The target, a ParE-like toxin domain from a type II toxin-antitoxin system of unclassified Candidatus Riflebacteria: MNSEVVVELTKLAERDLKALWKISSEVIEHLKILRNNPEKGHPLSGSLQGARSLEFSLKGSGQYRAVYVYIIKDSNVTVFMVGPHENFYKQAQKRAGLVKDLITQAREEQAKKPQKKKRQ

The starting design, a 69-residue minibinder: DEEELLREVMRSFEEYLRRRRAARERGNASRVRLRLESENPKALALLIMLAVAADEEDEERERERERER

The site combined a target strand around V7 and L9 with helical surfaces running from K11 to R35. A binder loop lay along the strand, pairing backbone to backbone, while the binder's second helix rested against the target's helices. All structures and outcomes here were computed, and none was verified by experiment. Substitutions always refer to the binder, and each candidate was built on the working design, the best so far.

## Candidate 1: R35N

The binder's loop residue R35 packed against target V6 and E8 and formed a salt bridge with E8. Introducing R35N weakened predicted binding. Asparagine still touched E8 but lost V6 and the salt bridge, probably because it is shorter and uncharged.

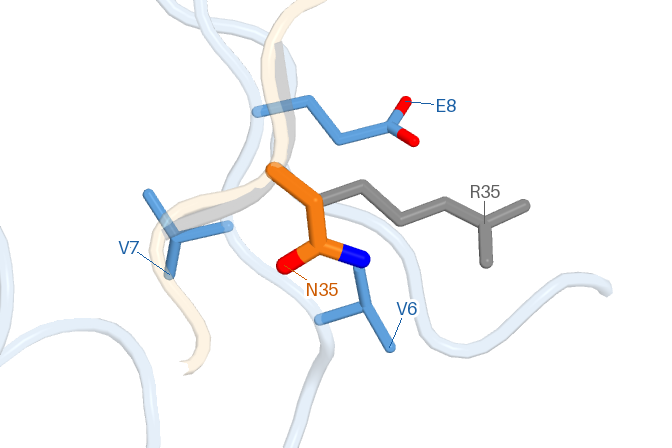
R35N beside target V6, V7 and E8, with the old side chain gray, the new one orange and the target's residues blue. Here and below, any dashes link polar atoms that lie close in one sampled model; the text counts only contacts that most of the models share.

## Candidate 2: L36A/E39V

In the loop, L36 paired with the backbone of target V7 and packed against V7, L9 and L31, while E39 formed salt bridges with target K32 and R35. Relative to the working design, L36A/E39V was predicted to bind far worse. No reliable placement emerged. Shrinking a hydrophobic anchor or removing the charge could have been responsible.

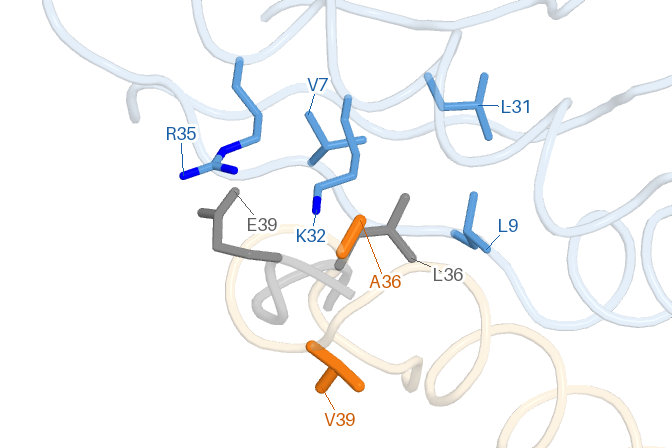
L36A/E39V with target V7, L9, L31, K32 and R35.

## Candidate 3: L36V/E59K

L36V revisited that anchor, and E59K reversed a second-helix charge that paired with target R15. This variant was expected to associate about as readily as the working design, and was not kept. Valine preserved the backbone pairing and hydrophobic contacts and added target K32, whereas K59 found no steady partner. A branched, strand-friendly side chain apparently sufficed at position 36.

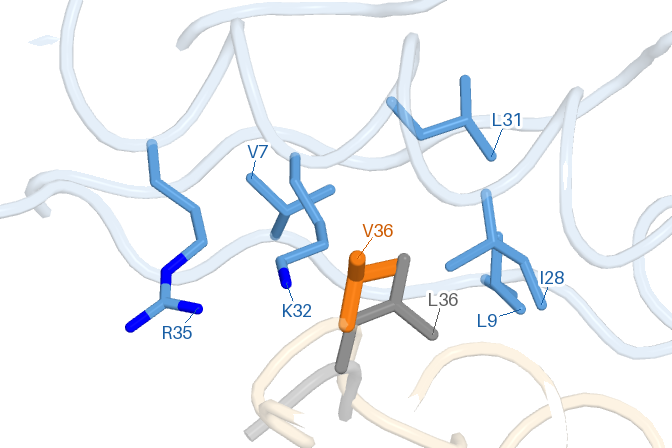
L36V among target V7, L9, I28, L31, K32 and R35.

## Candidate 4: I48V

I48, in the second helix, packed against target L9, E14, L17 and I28. With I48V introduced, predicted binding improved, and this became the working design. Valine retained only E14 and L17, while binder E37 gained a hydrogen bond involving the backbone with target R35. The smaller side chain may have let the helix settle better, but the contacts offered no clear explanation.

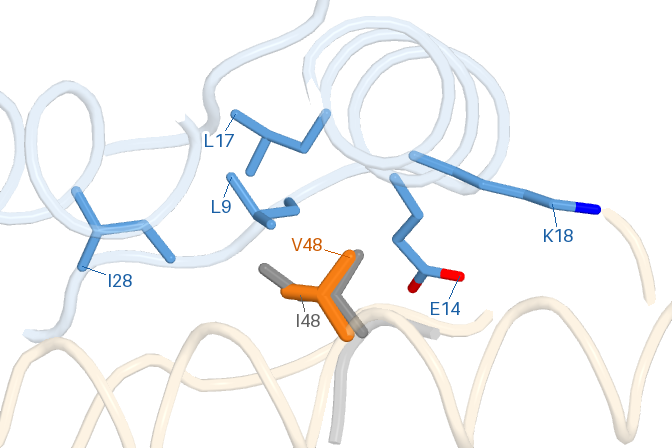
I48V with target L9, E14, L17, K18 and I28.

## Candidate 5: F13A/E25R/E37N/L44D

F13 and E25, in the first helix, had no steady target contacts. Loop residue E37 hydrogen-bonded to target R35, and second-helix L44 packed against target I28 and K32. Relative to the working design, the modelled binding was about the same, so nothing was adopted. D44 kept I28 and formed a salt bridge with K32, while N37 lost its hydrogen bond. Gains and losses may have cancelled.

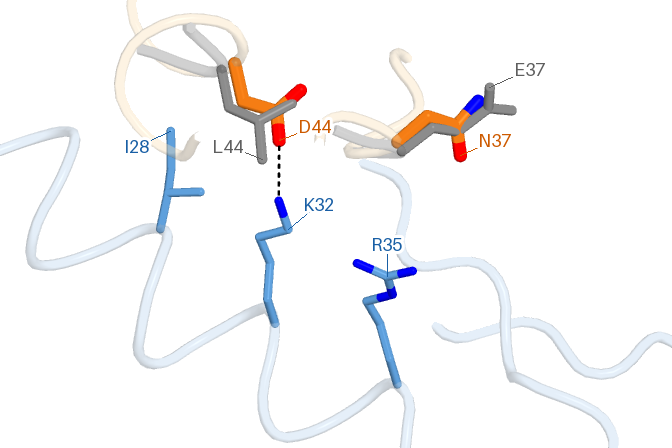
L44D and E37N near target I28, K32 and R35.

## Candidate 6: N28R/E37N

E37N again replaced the residue bonded to target R35, this time alongside a change at N28, a loop residue with no lasting target contact. The variant was predicted to associate more readily and became the working design. R28 made no steady contact and N37 only grazed target R35, but binder R33 gained a salt bridge with target E8 and packing against L9. The benefit may have been indirect, although those R33 contacts had also appeared in candidate 5.

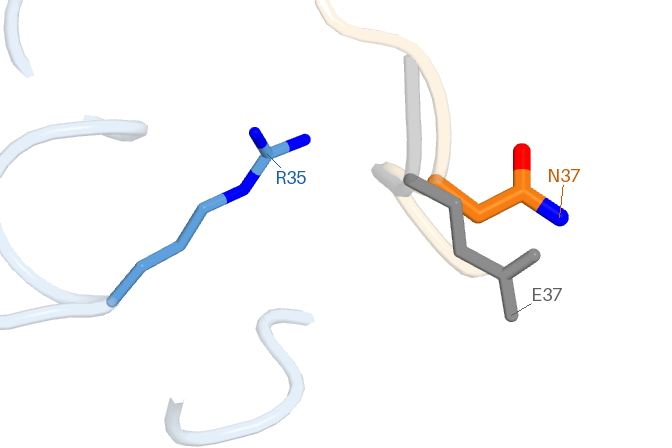
E37N beside target R35.

## Candidate 7: R11P/Y16N/S30E/L44D

In the first helix, R11 had no steady partner and Y16 brushed target K11 and E14. Loop residue S30 grazed K11, and L44 packed against target I28. Introducing these substitutions improved predicted binding, and all were carried forward.

D44 touched I28 and formed a salt bridge with K32, a plausible fit where a hydrophobic patch meets a positive charge. P11 and N16 made no steady contacts, and E30 still only grazed K11. Elsewhere, binder R20 gained a salt bridge with target E14. No substitution could be credited alone, especially as L44D had been part of a neutral candidate.

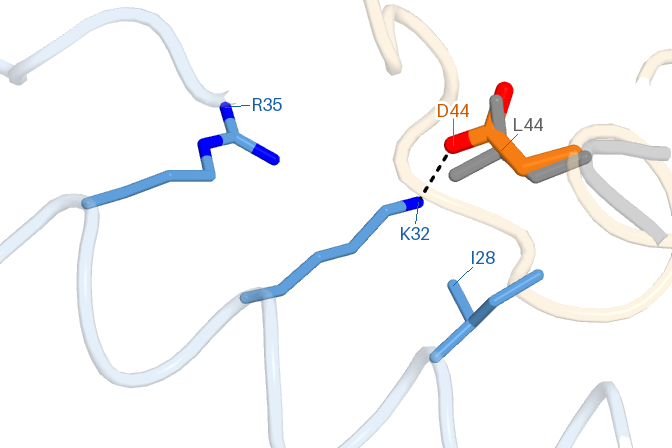
L44D with target I28, K32 and R35.

## Candidate 8: R20Q/L34I/R35D/L36V

R20 formed the bridge to target E14. In the loop, L34 and L36 paired with the backbones of target L9 and V7, and R35 packed against V6 and E8. Relative to the working design, predicted binding was far worse, with no dependable pose. Since L36V had been tolerated earlier, likelier causes were the loss of R20's charge, the reshaped side chain at 34, or an aspartate placed near acidic E8.

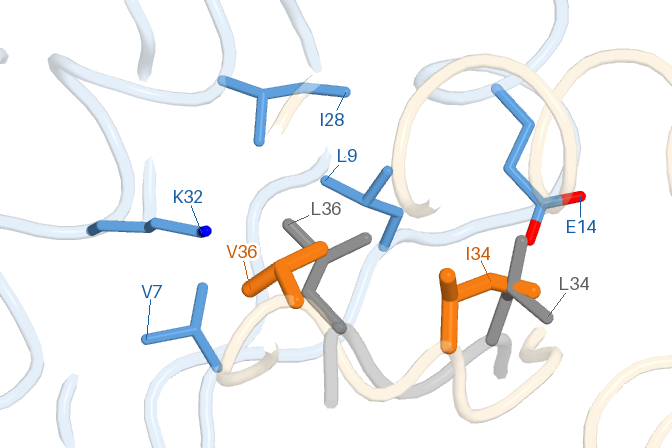
L36V and L34I with target V7, L9, E14, I28 and K32.

## Candidate 9: L34P

Besides pairing with the backbone of target L9, L34 packed against E14. The L34P variant was expected to associate far less readily. Proline lost the L9 hydrogen bond and made only glancing contact with target V7, E8 and E14. It lacks an amide hydrogen and constrains the backbone, which probably disrupted pairing along the strand.

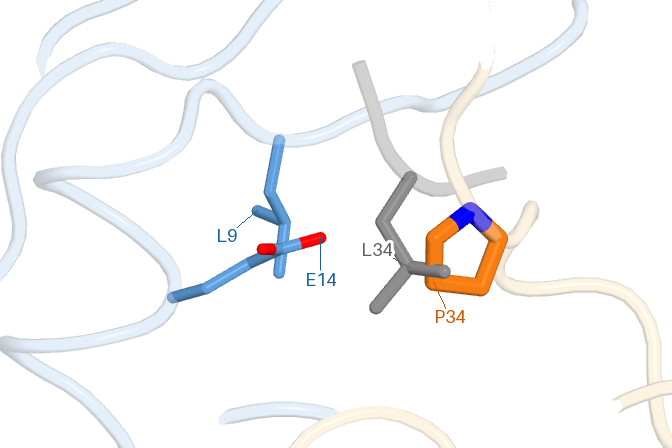
L34P beside target L9 and E14.

## Candidate 10: L34Y/N40R/A51G/D55N

L34 held target L9 and E14, while N40 skimmed target K32 and A51 skimmed E14. D55, in the second helix, formed salt bridges with target K11 and R15. With these substitutions, predicted binding weakened greatly. Y34 kept leucine's contacts, and R40 and G51 remained peripheral. N55 exchanged its salt bridges for a hydrogen bond to E14. The lost charge, tyrosine's bulk or a helix loosened by glycine could each have contributed.

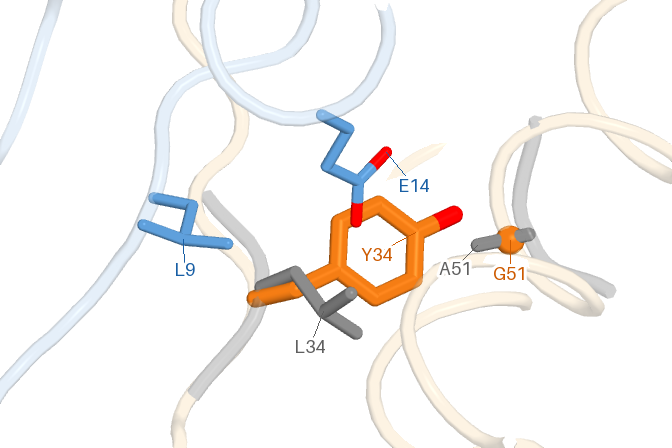
L34Y and A51G near target L9 and E14.

## Candidate 11: R20G/P41K

R20 paired with target E14, and P41, at the start of the second helix, packed against target S25 and E29. Relative to the working design, R20G/P41K was predicted to bind far worse. K41 kept that packing and even added a salt bridge with target E26, but G20 had no steady contact. Losing the E14 bridge, or making either helix more flexible, probably outweighed the gain.

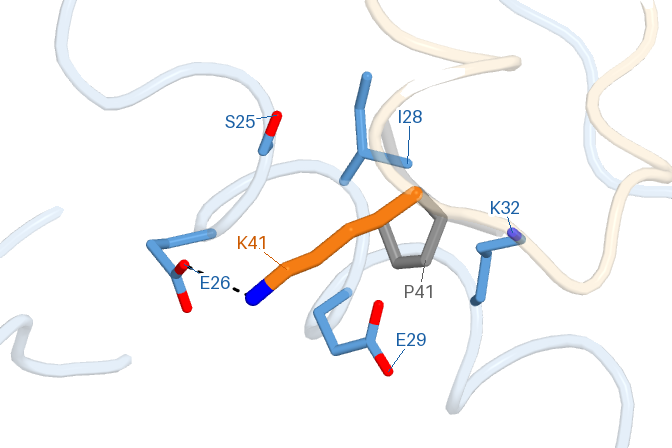
P41K with target S25, E26, I28, E29 and K32.

## Candidate 12: V32R/P41M/D55N/E59L

Loop residue V32 grazed target K11, P41 rested on target S25 and E29, and both D55 and E59 formed salt bridges with target K11 and R15. The variant was predicted to associate far less readily and had no reliable pose. Removing acids and adding an arginine beside this basic patch may have spoiled the charge match, though losing the proline could also have mattered.

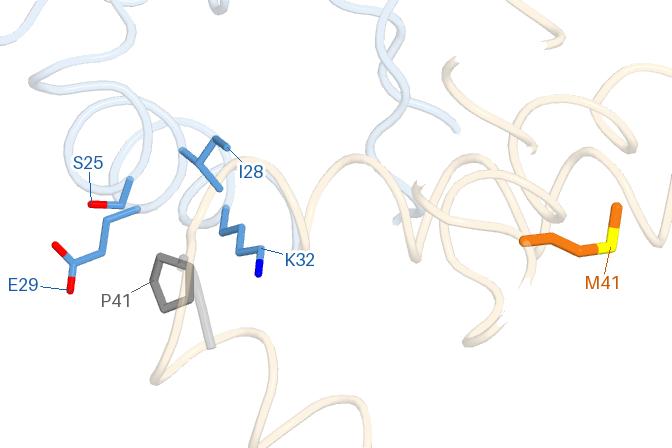
P41M, laid onto the earlier design's pose, with target S25, I28, E29 and K32.

## Candidate 13: A22E/R28G/R31N/A45I

First-helix A22 and loop residues R28 and R31 lacked steady target contacts, while A45, in the second helix, packed against target S24 and S25. Introducing the set weakened predicted binding. I45 additionally reached target I28 and N31 brushed target L98, but binder P41 lost S25. The larger side chain may have nudged the helix, or the other substitutions may have altered the binder's shape or charge unfavorably.

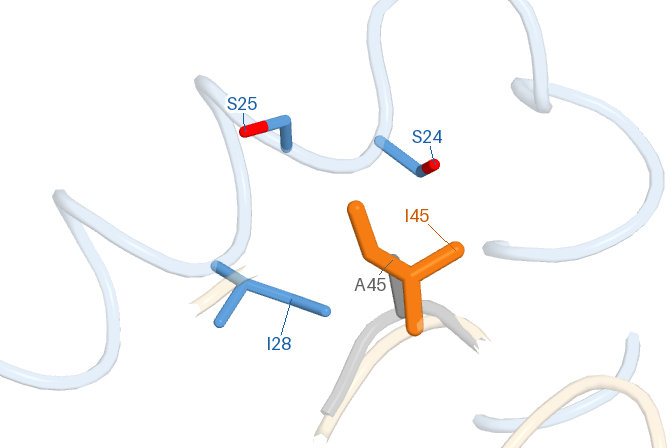
A45I against target S24, S25 and I28.

## Candidate 14: L34G/K42T

L34 packed against target E14 and paired with L9, whereas K42, in the second helix, only skimmed target S25. Relative to the working design, modelled binding was far worse. G34 kept the L9 pairing and hydrogen-bonded to E14 through its backbone, and T42 remained marginal. Backbone pairing alone was apparently insufficient. Leucine probably supplied useful packing and restraint, although K42T could not be excluded as a cause.

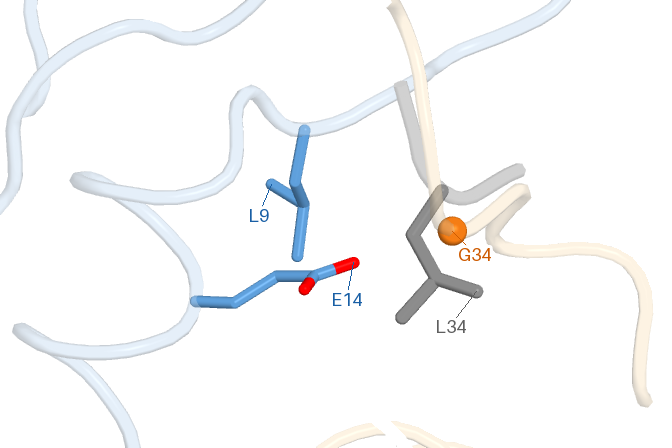
L34G beside target L9 and E14.

## Candidate 15: L34Y/L36G/S38Q/K42N

L34 and L36 paired with the target strand, S38 made a backbone hydrogen bond to target K32, and K42 grazed target S25. This variant was expected to associate far less readily, and no trustworthy pose was found. Replacing both leucines, one with a bulky ring and one with glycine, plausibly undermined the loop's fit.

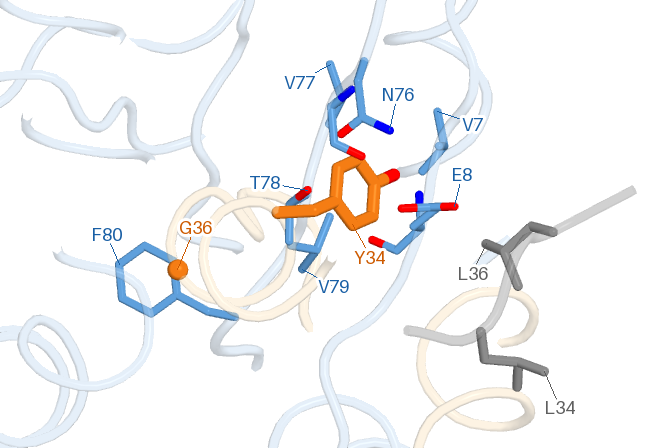
L34Y and L36G, laid onto the earlier design's pose, with target V7, E8 and N76 through F80.

## Candidate 16: S12A/R35P/D44L/D55S

First-helix S12 had no steady contact, and R35 packed against target V6 and E8. D44 formed a salt bridge with target K32, and D55 with K11 and R15. With these substitutions, predicted binding stayed about the same, and the working design was retained.

P35 still touched E8, L44 packed against I28, and S55 only grazed K11. Binder E30 gained a salt bridge with K11, perhaps compensating. Neither aspartate was indispensable here, and proline was tolerated at 35, probably because the pairing relied on the backbone at 34 and 36.

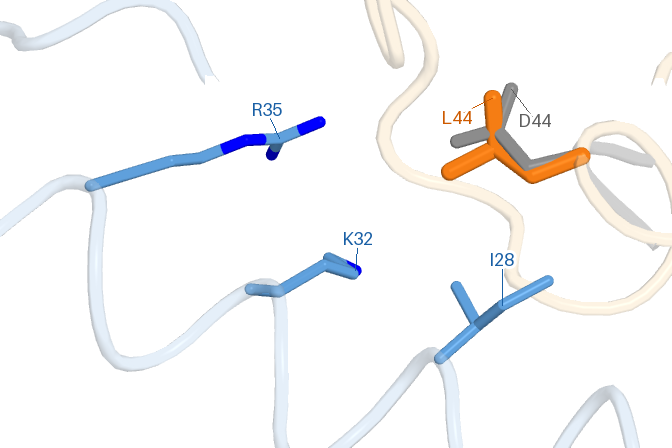
D44L with target I28, K32 and R35.

## Candidate 17: R33Y/P41R

Loop residue R33 lay across target E8, L9, T10 and T78 and formed a salt bridge with E8, while P41 packed against target S25 and E29. Relative to the working design, R33Y/P41R was predicted to bind far worse and could not be placed reliably. Tyrosine cannot supply arginine's charge, and the helix lost its opening proline, but the effects could not be separated.

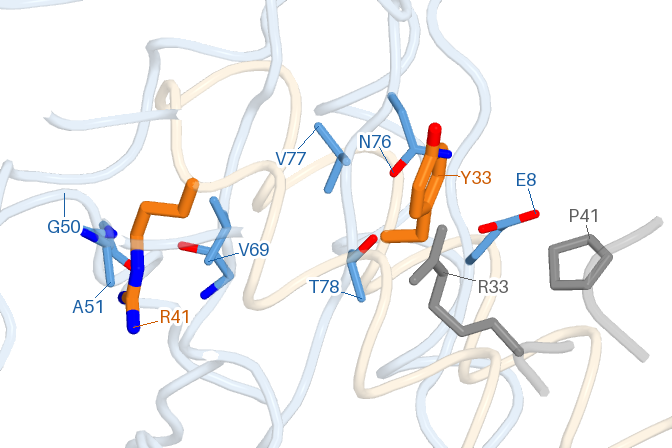
R33Y and P41R, laid onto the earlier design's pose, with target residues including E8, R52, Y68 and T78.

## What the predictions favored

The best design was candidate 7, carrying R11P/Y16N/N28R/S30E/E37N/L44D/I48V. It had a confidently modelled interface and was predicted to bind far better than the start.

Its sequence: DEEELLREVMPSFEENLRRRRAARERGRAERVRLRLNSENPKADALLVMLAVAADEEDEERERERERER

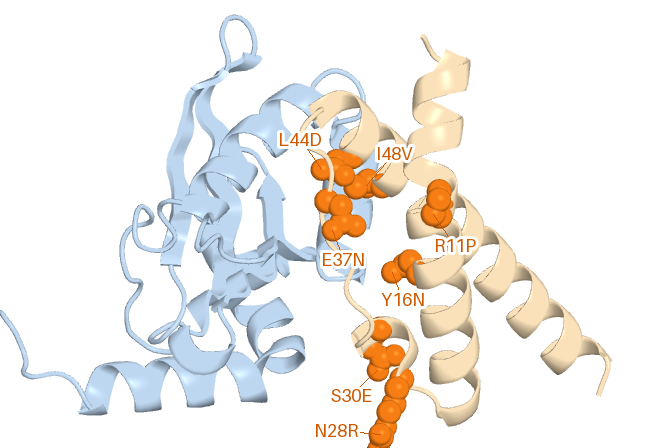
The final complex, with the target pale blue, the binder pale orange and side chains that differ from the start as orange spheres.

The predictions favored a binder loop paired with target L9 and V7 through positions 34 and 36. Leucine was preferred at 34, and leucine or valine suited 36. Proline at 34 was best avoided, and every candidate with glycine at either position, alanine at 36 or tyrosine at 34 fared far worse, though always with other substitutions. Arginine at 33 complemented target E8, and at 35 it did better than asparagine.

Along the second helix, the predictions favored compact side chains: valine rather than isoleucine at 48 and, on evidence from combined substitutions, proline at 41 and alanine at 45. Position 44 accepted aspartate or leucine beside target I28 and K32. M49 and V52, never varied, packed around target K18.

Around this core, the favored design matched charges, with R20 facing target E14, E56 facing K18, and D55 and E59 facing K11 and R15. Individual acids could be spared in some combinations, whereas both candidates lacking R20 fell sharply. Extra contacts did not ensure better predicted binding, and preserving the strand pairing and its hydrophobic side chains appeared to matter most.